Interviewer: The starting design is a nanobody against a bacterial VOC domain-containing protein.

Target: MKVIGIDHVQLAMPHGGEYEAREFFVDVLGMEEIRKPAHLAINGGCWFTSGNAHIHCGVEHDFMPAQRAHPALLVDDLPSLVTKLEENGYPFTPGKPLDGYRRGDVSDPFGNRIELMQKV

Nanobody: QVQLVESGGGLVQAGGSLRLSCAASGYIDKYRAMGWFRQAPGKEREGVAAMNWRGSFTLYADSVKGRFTISRDKGKNTVYLQMDSLKPEDTATYYCAAMPSLNFGDPHNQWGQGTQVTVSS

In silico complex, binder last:
């Protein structure tokens, strides 16, 4: 028996952060918001998908961004996304080389670290 | 380039209050948050308080929660730090910061020149 994949990654955000999450994940990263099941929607937050990537933004009271933990998202055209990120005020920090990838980091609006990678 | 001008520092006795102001101008549209940092002699600069530009979220260092309040004046691109119940350990140079996000550790944070706050016992 073995792990066969990742279903989703949960990120934390402050109460009422749904607008900023949508601006970043939908408008800038190009993901699509999907509806939460009704019994979970009462807790706030929002869910985003693109291909096999699923990000759940959940409300955390006393929120602070994680210092180390982060997802790494695969993207189809990192140079073009980096340009869009920079134009929208999301500075990109290039990562150290990793054979077979272009990569680096961006912070979401709440300060969570998001790694972006393109297989080359 | 963003320009940040701090004011309101000074000498105050323990238990007293000060209000710091920071006027932001220039290339401010690139930044989604504003914050305050401080640096005491011999210590690393640390984040104190931050808020997003919309004003819907704030973060505070544990050491200042309940005593300091960050706020903004929407019409003037100005952020304030109200410091109440001041203690000698609050003595530091206080820096206003333009921040891409609510992350005090972001290497893209930009700081002003700073204003000195001294709290005497």
């Amino acid at each position: 028996m073995k792990v066969i994949g990742i279903d989703h990654v949960q990120l934390a955000m402050p109460h009422g952060g749904e607008y900023e999450a949508r601006e970043f994940f939908v408008d800038v990263l190009g993901m699509e918001e999907i509806r939460k099941p009704a019994h979970l929607a009462i807790n706030g937050g929002c869910w985003f998908t693109s291909g096999n990537a699923h990000i759940h933004c959940g409300v955390e009271h006393d929120f602070m961004p994680a210092q180390r933990a982060h997802p790494a998202l695969l993207v189809d055209d990192l140079p073009s996304l980096v340009t869009k990120l920079e134009e929208n005020g999301y500075p990109f920090t290039p990562g150290k080389p990793l054979d077979g990838y272009r990569r680096g980091d961006v912070s979401d609006p709440f300060g969570n670290r998001i790694e972006l990678m393109q297989k080359v | 380039q963003v320009q940040l001008v701090e004011s309101g520092g000074g000498l105050v006795q323990a238990g007293g209050s000060l209000r710091l102001s920071c006027a932001a101008s220039g290339y401010i549209d690139k930044y989604r948050a504003m914050g305050w940092f401080r640096q005491a002699p011999g210590k690393e600069r640390e984040g104190v308080a931050a808020m997003n530009w919309r004003g819907s979220f704030t973060l505070y260092a544990d050491s200042v929660k309940g005593r300091f309040t960050i706020s903004r004046d929407k019409g003037k691109n100005t952020v304030y730090l109200q410091m109440d119940s001041l203690k000698p350990e609050d003595t530091a140079t206080y820096y206003c910061a333009a921040m891409p996000s609510l992350n005090f550790g972001d290497p893209h944070n930009q700081w002003g020149q700073g204003t000195q706050v001294t709290v005497s016992s």

How does it sit?

Designer: Numbering each chain sequentially, its CDR1 meets the target around Tyr90, CDR2 reaches Glu20 and the Pro14 and Met64 loops, and CDR3 lies along Pro91 and Pro109 to Gly111. The structures and binding effects are all predictions, not measurements, and may be mistaken.

Interviewer: The first round gives the nanobody tyrosine in place of Arg32 and glutamine in place of Leu59. What happens?

Designer: This is expected to reduce affinity sharply. Arg32 forms a salt bridge with target Glu23 and hydrogen bonds to Tyr90 and the Asn88 and Gly89 backbone, while Leu59 rests against target Phe63 and Met64. With both replaced, no reliable pose emerges.

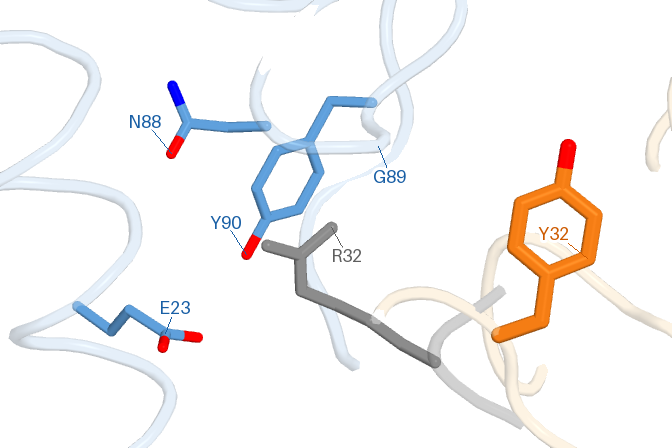
Tyrosine (orange) in place of Arg32 (gray), overlaid on the earlier pose beside target Glu23, Asn88 and Tyr90 (blue). Each close-up shows one of several predicted models, with close polar atoms joined by dashes; the description keeps to bonds found in a majority of the models.

Interviewer: What about lysine in place of Arg54 and tyrosine in place of His108?

Designer: They are predicted to be strongly deleterious. Arg54 hydrogen bonds to target Tyr19 and pairs with Glu20; His108 touches target Pro91. The variant's placement is uncertain, so keeping the positive charge is apparently insufficient in this pair.

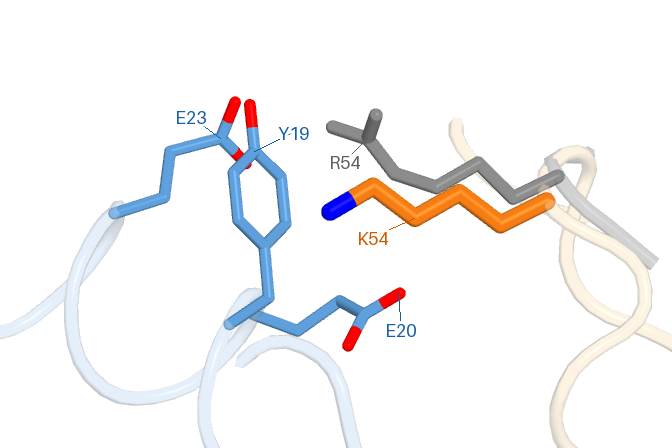
Lysine in place of Arg54, overlaid on the earlier pose near target Tyr19 and Glu20.

Interviewer: Alanine in place of Phe57, with histidine in place of Asp106?

Designer: That is expected to hurt badly, leaving no dependable pose. Phe57 covers target Pro14, Gly16, Gly17, Glu20 and Phe110, whereas Asp106 only grazes target Ser107. Alanine may be too small for that patch.

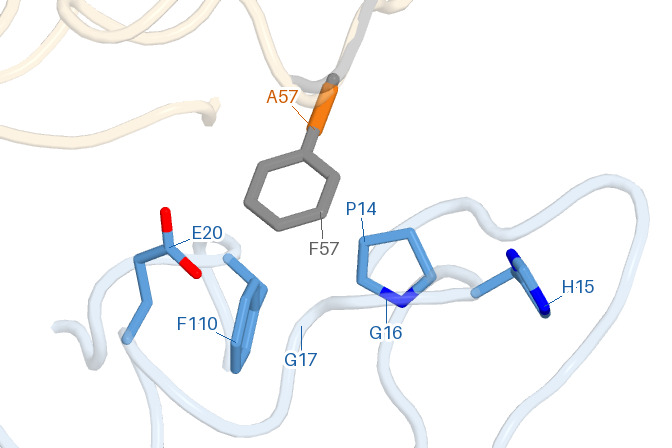
Alanine in place of Phe57, overlaid on the earlier pose near target Pro14 and Phe110.

Interviewer: And leucine in place of Phe57, with asparagine in place of Pro107?

Designer: The pair is computed to be unfavorable, and its pose is unclear. Leucine stays hydrophobic but changes shape. Pro107 hardly reaches target Thr93, though its ring might brace CDR3.

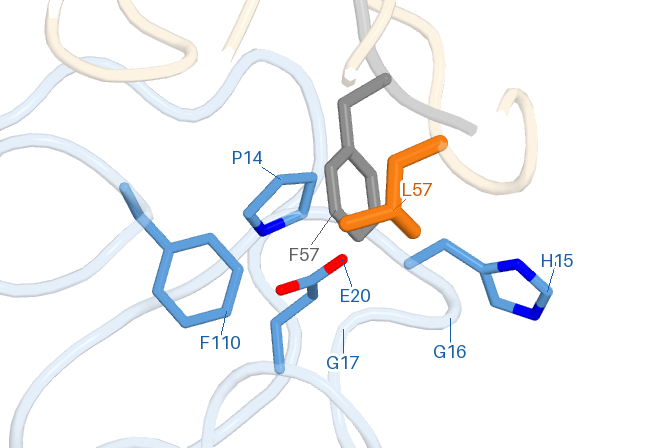
Leucine in place of Phe57, near target Pro14 and Phe110.

Interviewer: How about threonine in place of Ser56 and asparagine in place of Ser101?

Designer: These are expected to enhance affinity greatly, and both enter the working design. Asn101 keeps serine's contact with target Pro109 and adds Gly111, while binder position 56 still only brushes target Glu20. Asparagine's longer reach is a plausible reason, but neither mutation is isolated.

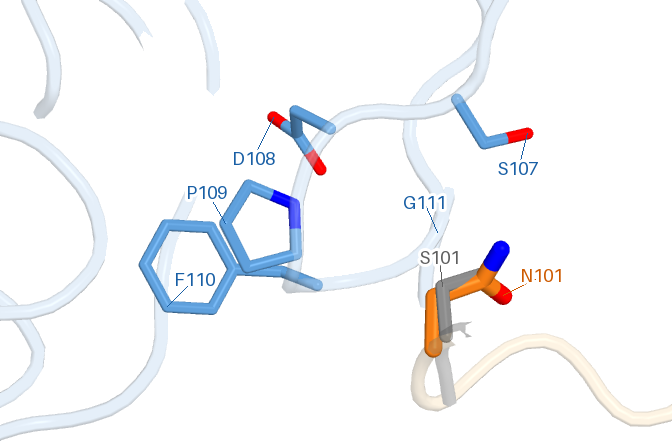
Asparagine in place of Ser101, near target Pro109 and Gly111.

Interviewer: From there, phenylalanine in place of Lys30 and tyrosine in place of Leu102?

Designer: They are expected to hurt considerably. Lys30 only skims target Gly89, but Leu102 nestles against target Phe110, where a bulkier, more polar ring might fit poorly. Without a trustworthy pose, that remains a guess.

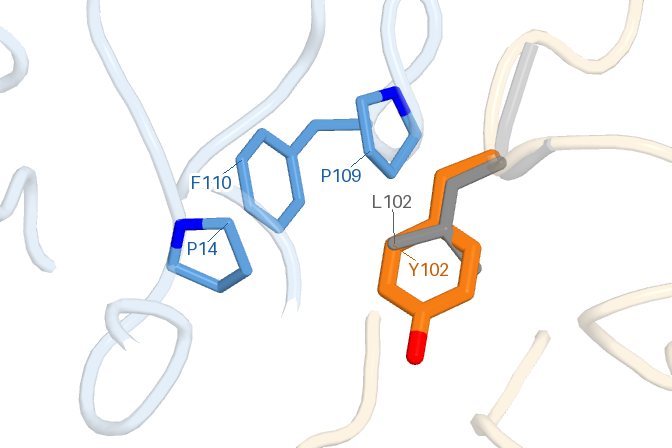
Tyrosine in place of Leu102, near target Pro109 and Phe110.

Interviewer: What of leucine in place of Phe104 and tyrosine in place of Asp106?

Designer: This round is computed to be highly unfavorable. Leu104 loses phenylalanine's contact with target Met64, and binder His108 comes off target Pro91. Tyr106 merely grazes target Pro91 and Ser107, probably too little compensation.

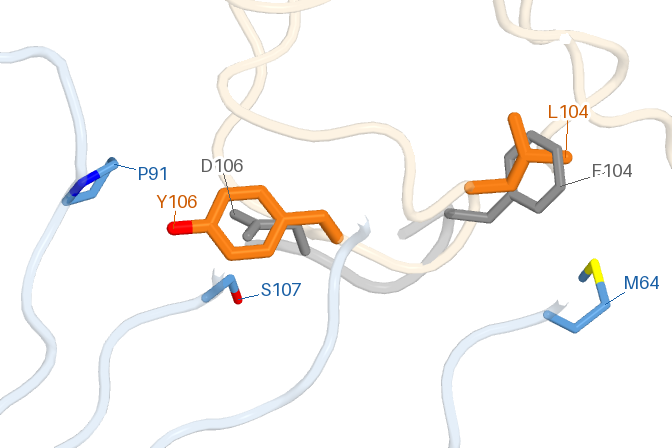
Leucine in place of Phe104 and tyrosine in place of Asp106, with target Met64, Pro91 and Ser107.

Interviewer: Serine back in place of Asn101, plus phenylalanine in place of His108?

Designer: That is expected to reduce affinity substantially. Phe108 still meets target Pro91, but Ser101 gives up target Gly111. This fits a role for asparagine, although losing histidine could also matter.

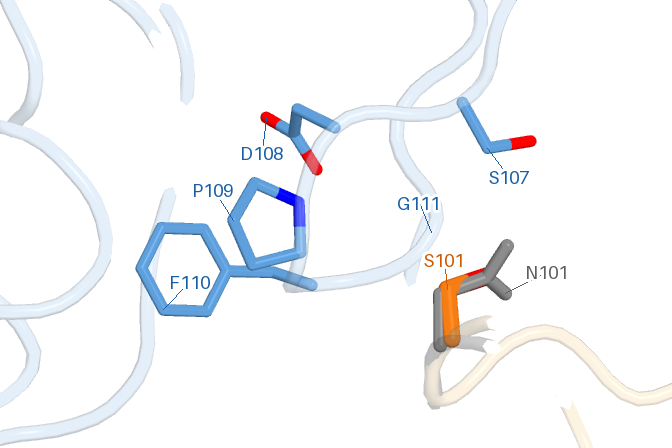
Serine in place of Asn101, near target Pro109 and Gly111.

Interviewer: And threonine in place of Asn101, with isoleucine in place of Asn103?

Designer: The prediction is strongly deleterious, with no settled pose. Both asparagines touch target Gly111, and Asn103 also hydrogen bonds to its backbone and contacts target Pro65. Isoleucine's side chain cannot hydrogen bond, which may contribute.

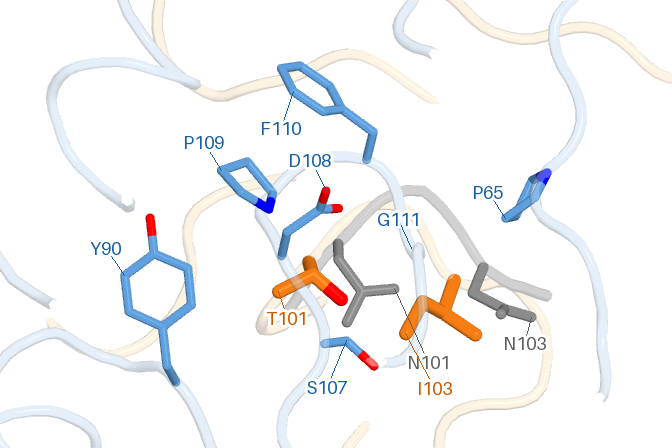
Threonine in place of Asn101 and isoleucine in place of Asn103, near target Pro65, Pro109 and Gly111.

Interviewer: What comes of asparagine in place of Arg32 and tyrosine in place of Arg54?

Designer: Together they are expected to hurt severely. The variant cannot be placed reliably, perhaps because neutral side chains forfeit the salt bridges to target Glu23 and Glu20.

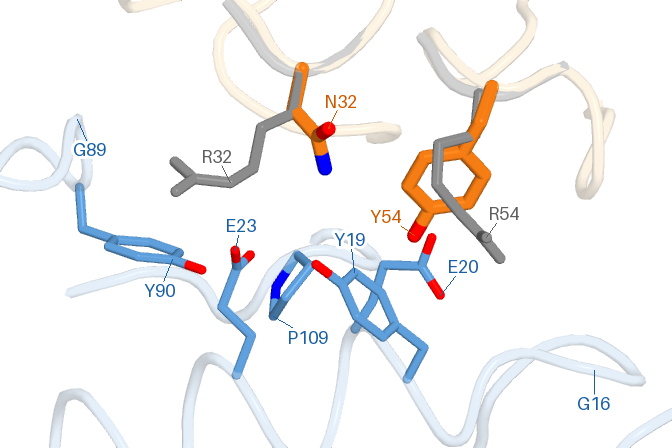
Asparagine in place of Arg32 and tyrosine in place of Arg54, overlaid on the earlier pose near target Glu20 and Glu23.

Interviewer: Serine in place of Lys30, with valine in place of Asn52?

Designer: These are computed to be very unfavorable, and the pose is doubtful. Valine cannot reproduce Asn52's hydrogen bond to target Glu20, plausibly a greater loss than Lys30's faint contact.

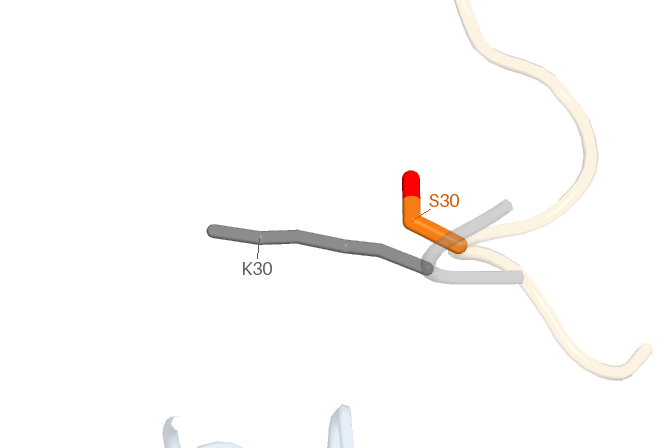
Serine in place of Lys30, with no target residue close enough to draw.

Interviewer: How do valine in place of Phe57 and leucine in place of Pro100 fare?

Designer: They are predicted to be about neutral, so neither is kept. Val57 holds only target Pro14 and Gly16, while Leu100 meets target Pro91 as proline does. A new salt bridge from framework Lys65 to target Asp62 may offset the lost packing.

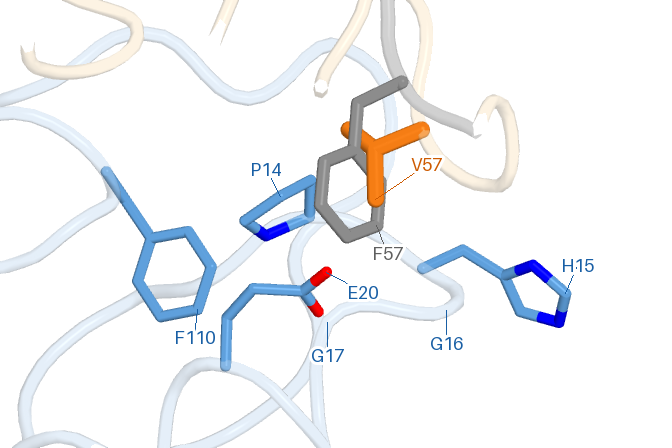
Valine in place of Phe57, near target Pro14 and Gly16.

Interviewer: Lysine in place of Arg32, and phenylalanine in place of Pro100?

Designer: This pair is expected to help and joins the working design. Lys32 loses the salt bridge to target Glu23 and hydrogen bonds to Gly89 and Tyr90, but lies against those last two and still bonds to Asn88's backbone. Phe100 spans target Gly89 and Pro91, and binder Lys30 now hydrogen bonds to target Glu86's backbone and touches Glu87. The broader contact may outweigh the losses.

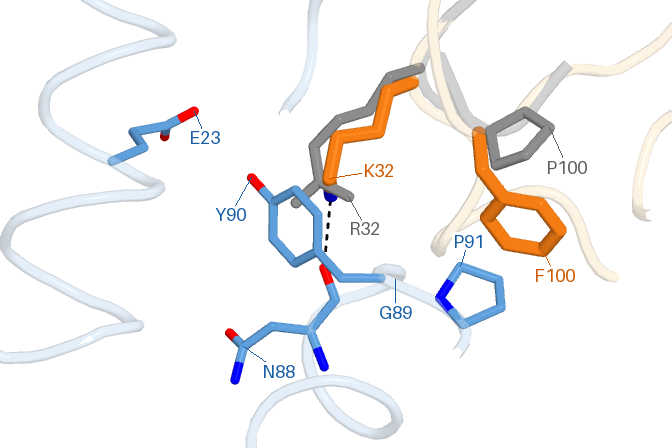
Lysine in place of Arg32 and phenylalanine in place of Pro100, near target Asn88 to Pro91.

Interviewer: What about tyrosine in place of Arg54 with glycine in place of Asp106?

Designer: That is expected to reduce affinity greatly, and no convincing pose remains. Tyrosine lacks arginine's charge for target Glu20, and glycine could loosen CDR3.

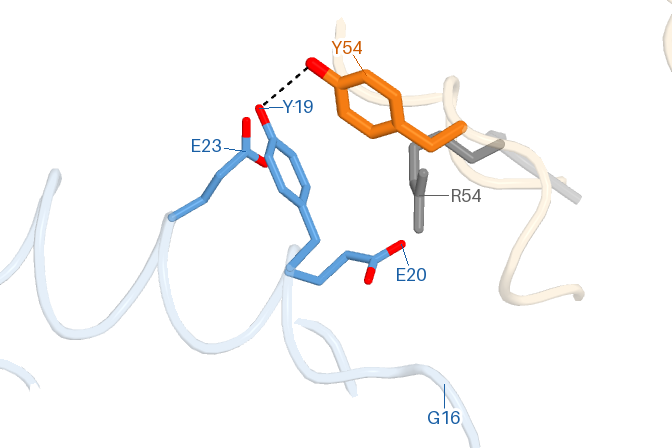
Tyrosine in place of Arg54, near target Tyr19 and Glu20.

Interviewer: And isoleucine in place of Phe57, with lysine in place of Gly105?

Designer: The combination is predicted to be beneficial, and both mutations stay. Ile57 retains target Pro14 and Phe110 while releasing Gly17 and Glu20. Lys105 brushes target Gln67, where glycine has no steady contact, and binder Leu102 gains a backbone-to-backbone hydrogen bond with target Pro109. The loops may seat better, through either mutation.

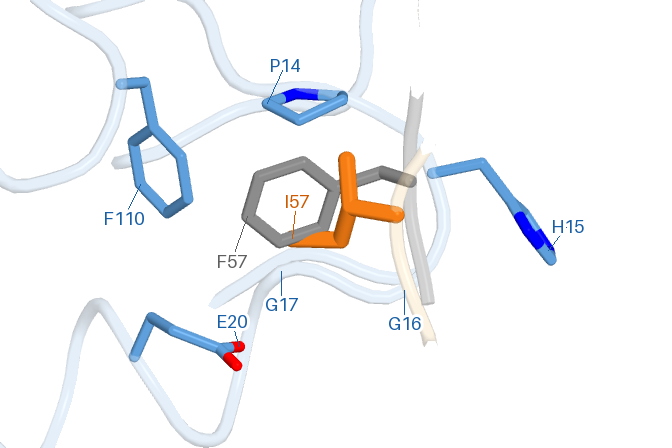
Isoleucine in place of Phe57, near target Pro14 and Phe110.

Interviewer: Which design is best overall?

Designer: The one carrying Lys32, Thr56, Ile57, Phe100, Asn101 and Lys105, which together are expected to enhance affinity greatly over the start.

Its sequence is: QVQLVESGGGLVQAGGSLRLSCAASGYIDKYKAMGWFRQAPGKEREGVAAMNWRGTITLYADSVKGRFTISRDKGKNTVYLQMDSLKPEDTATYYCAAMFNLNFKDPHNQWGQGTQVTVSS

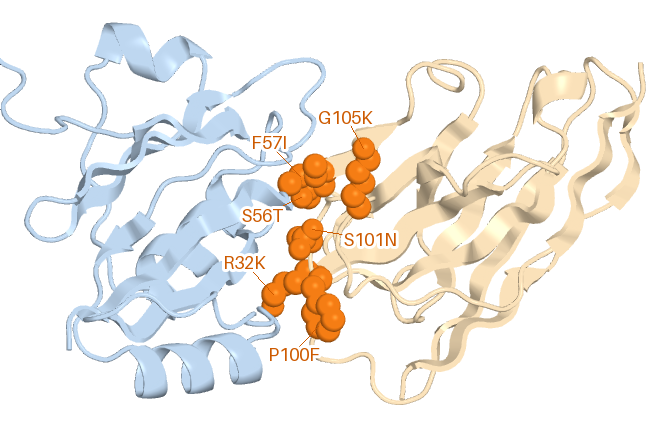
The final complex, with the target pale blue, the binder pale orange and mutated side chains as orange spheres.

Interviewer: So what does this target want from a binder?

Designer: Along target Glu86 to Pro91, the predictions favor lysines at binder positions 30 and 32 for backbone hydrogen bonds, with the rings of Phe100 and His108 for packing. Target Glu20 appears to want a hydrogen bond donor and a positive partner, supplied by Asn52 and Arg54.

They also favor hydrophobic binder residues: Ile57 and Leu102 against target Phe110, and Leu59 and Phe104 against target Met64. Asparagines at 101 and 103 suit target Gly111, and framework Lys65 complements target Asp62.

They discourage replacing Arg54 or those asparagines, removing the charge at 32, shrinking 57 to alanine or 104 to leucine, and putting tyrosine at 102. Since every mutation comes paired, each preference is an inference.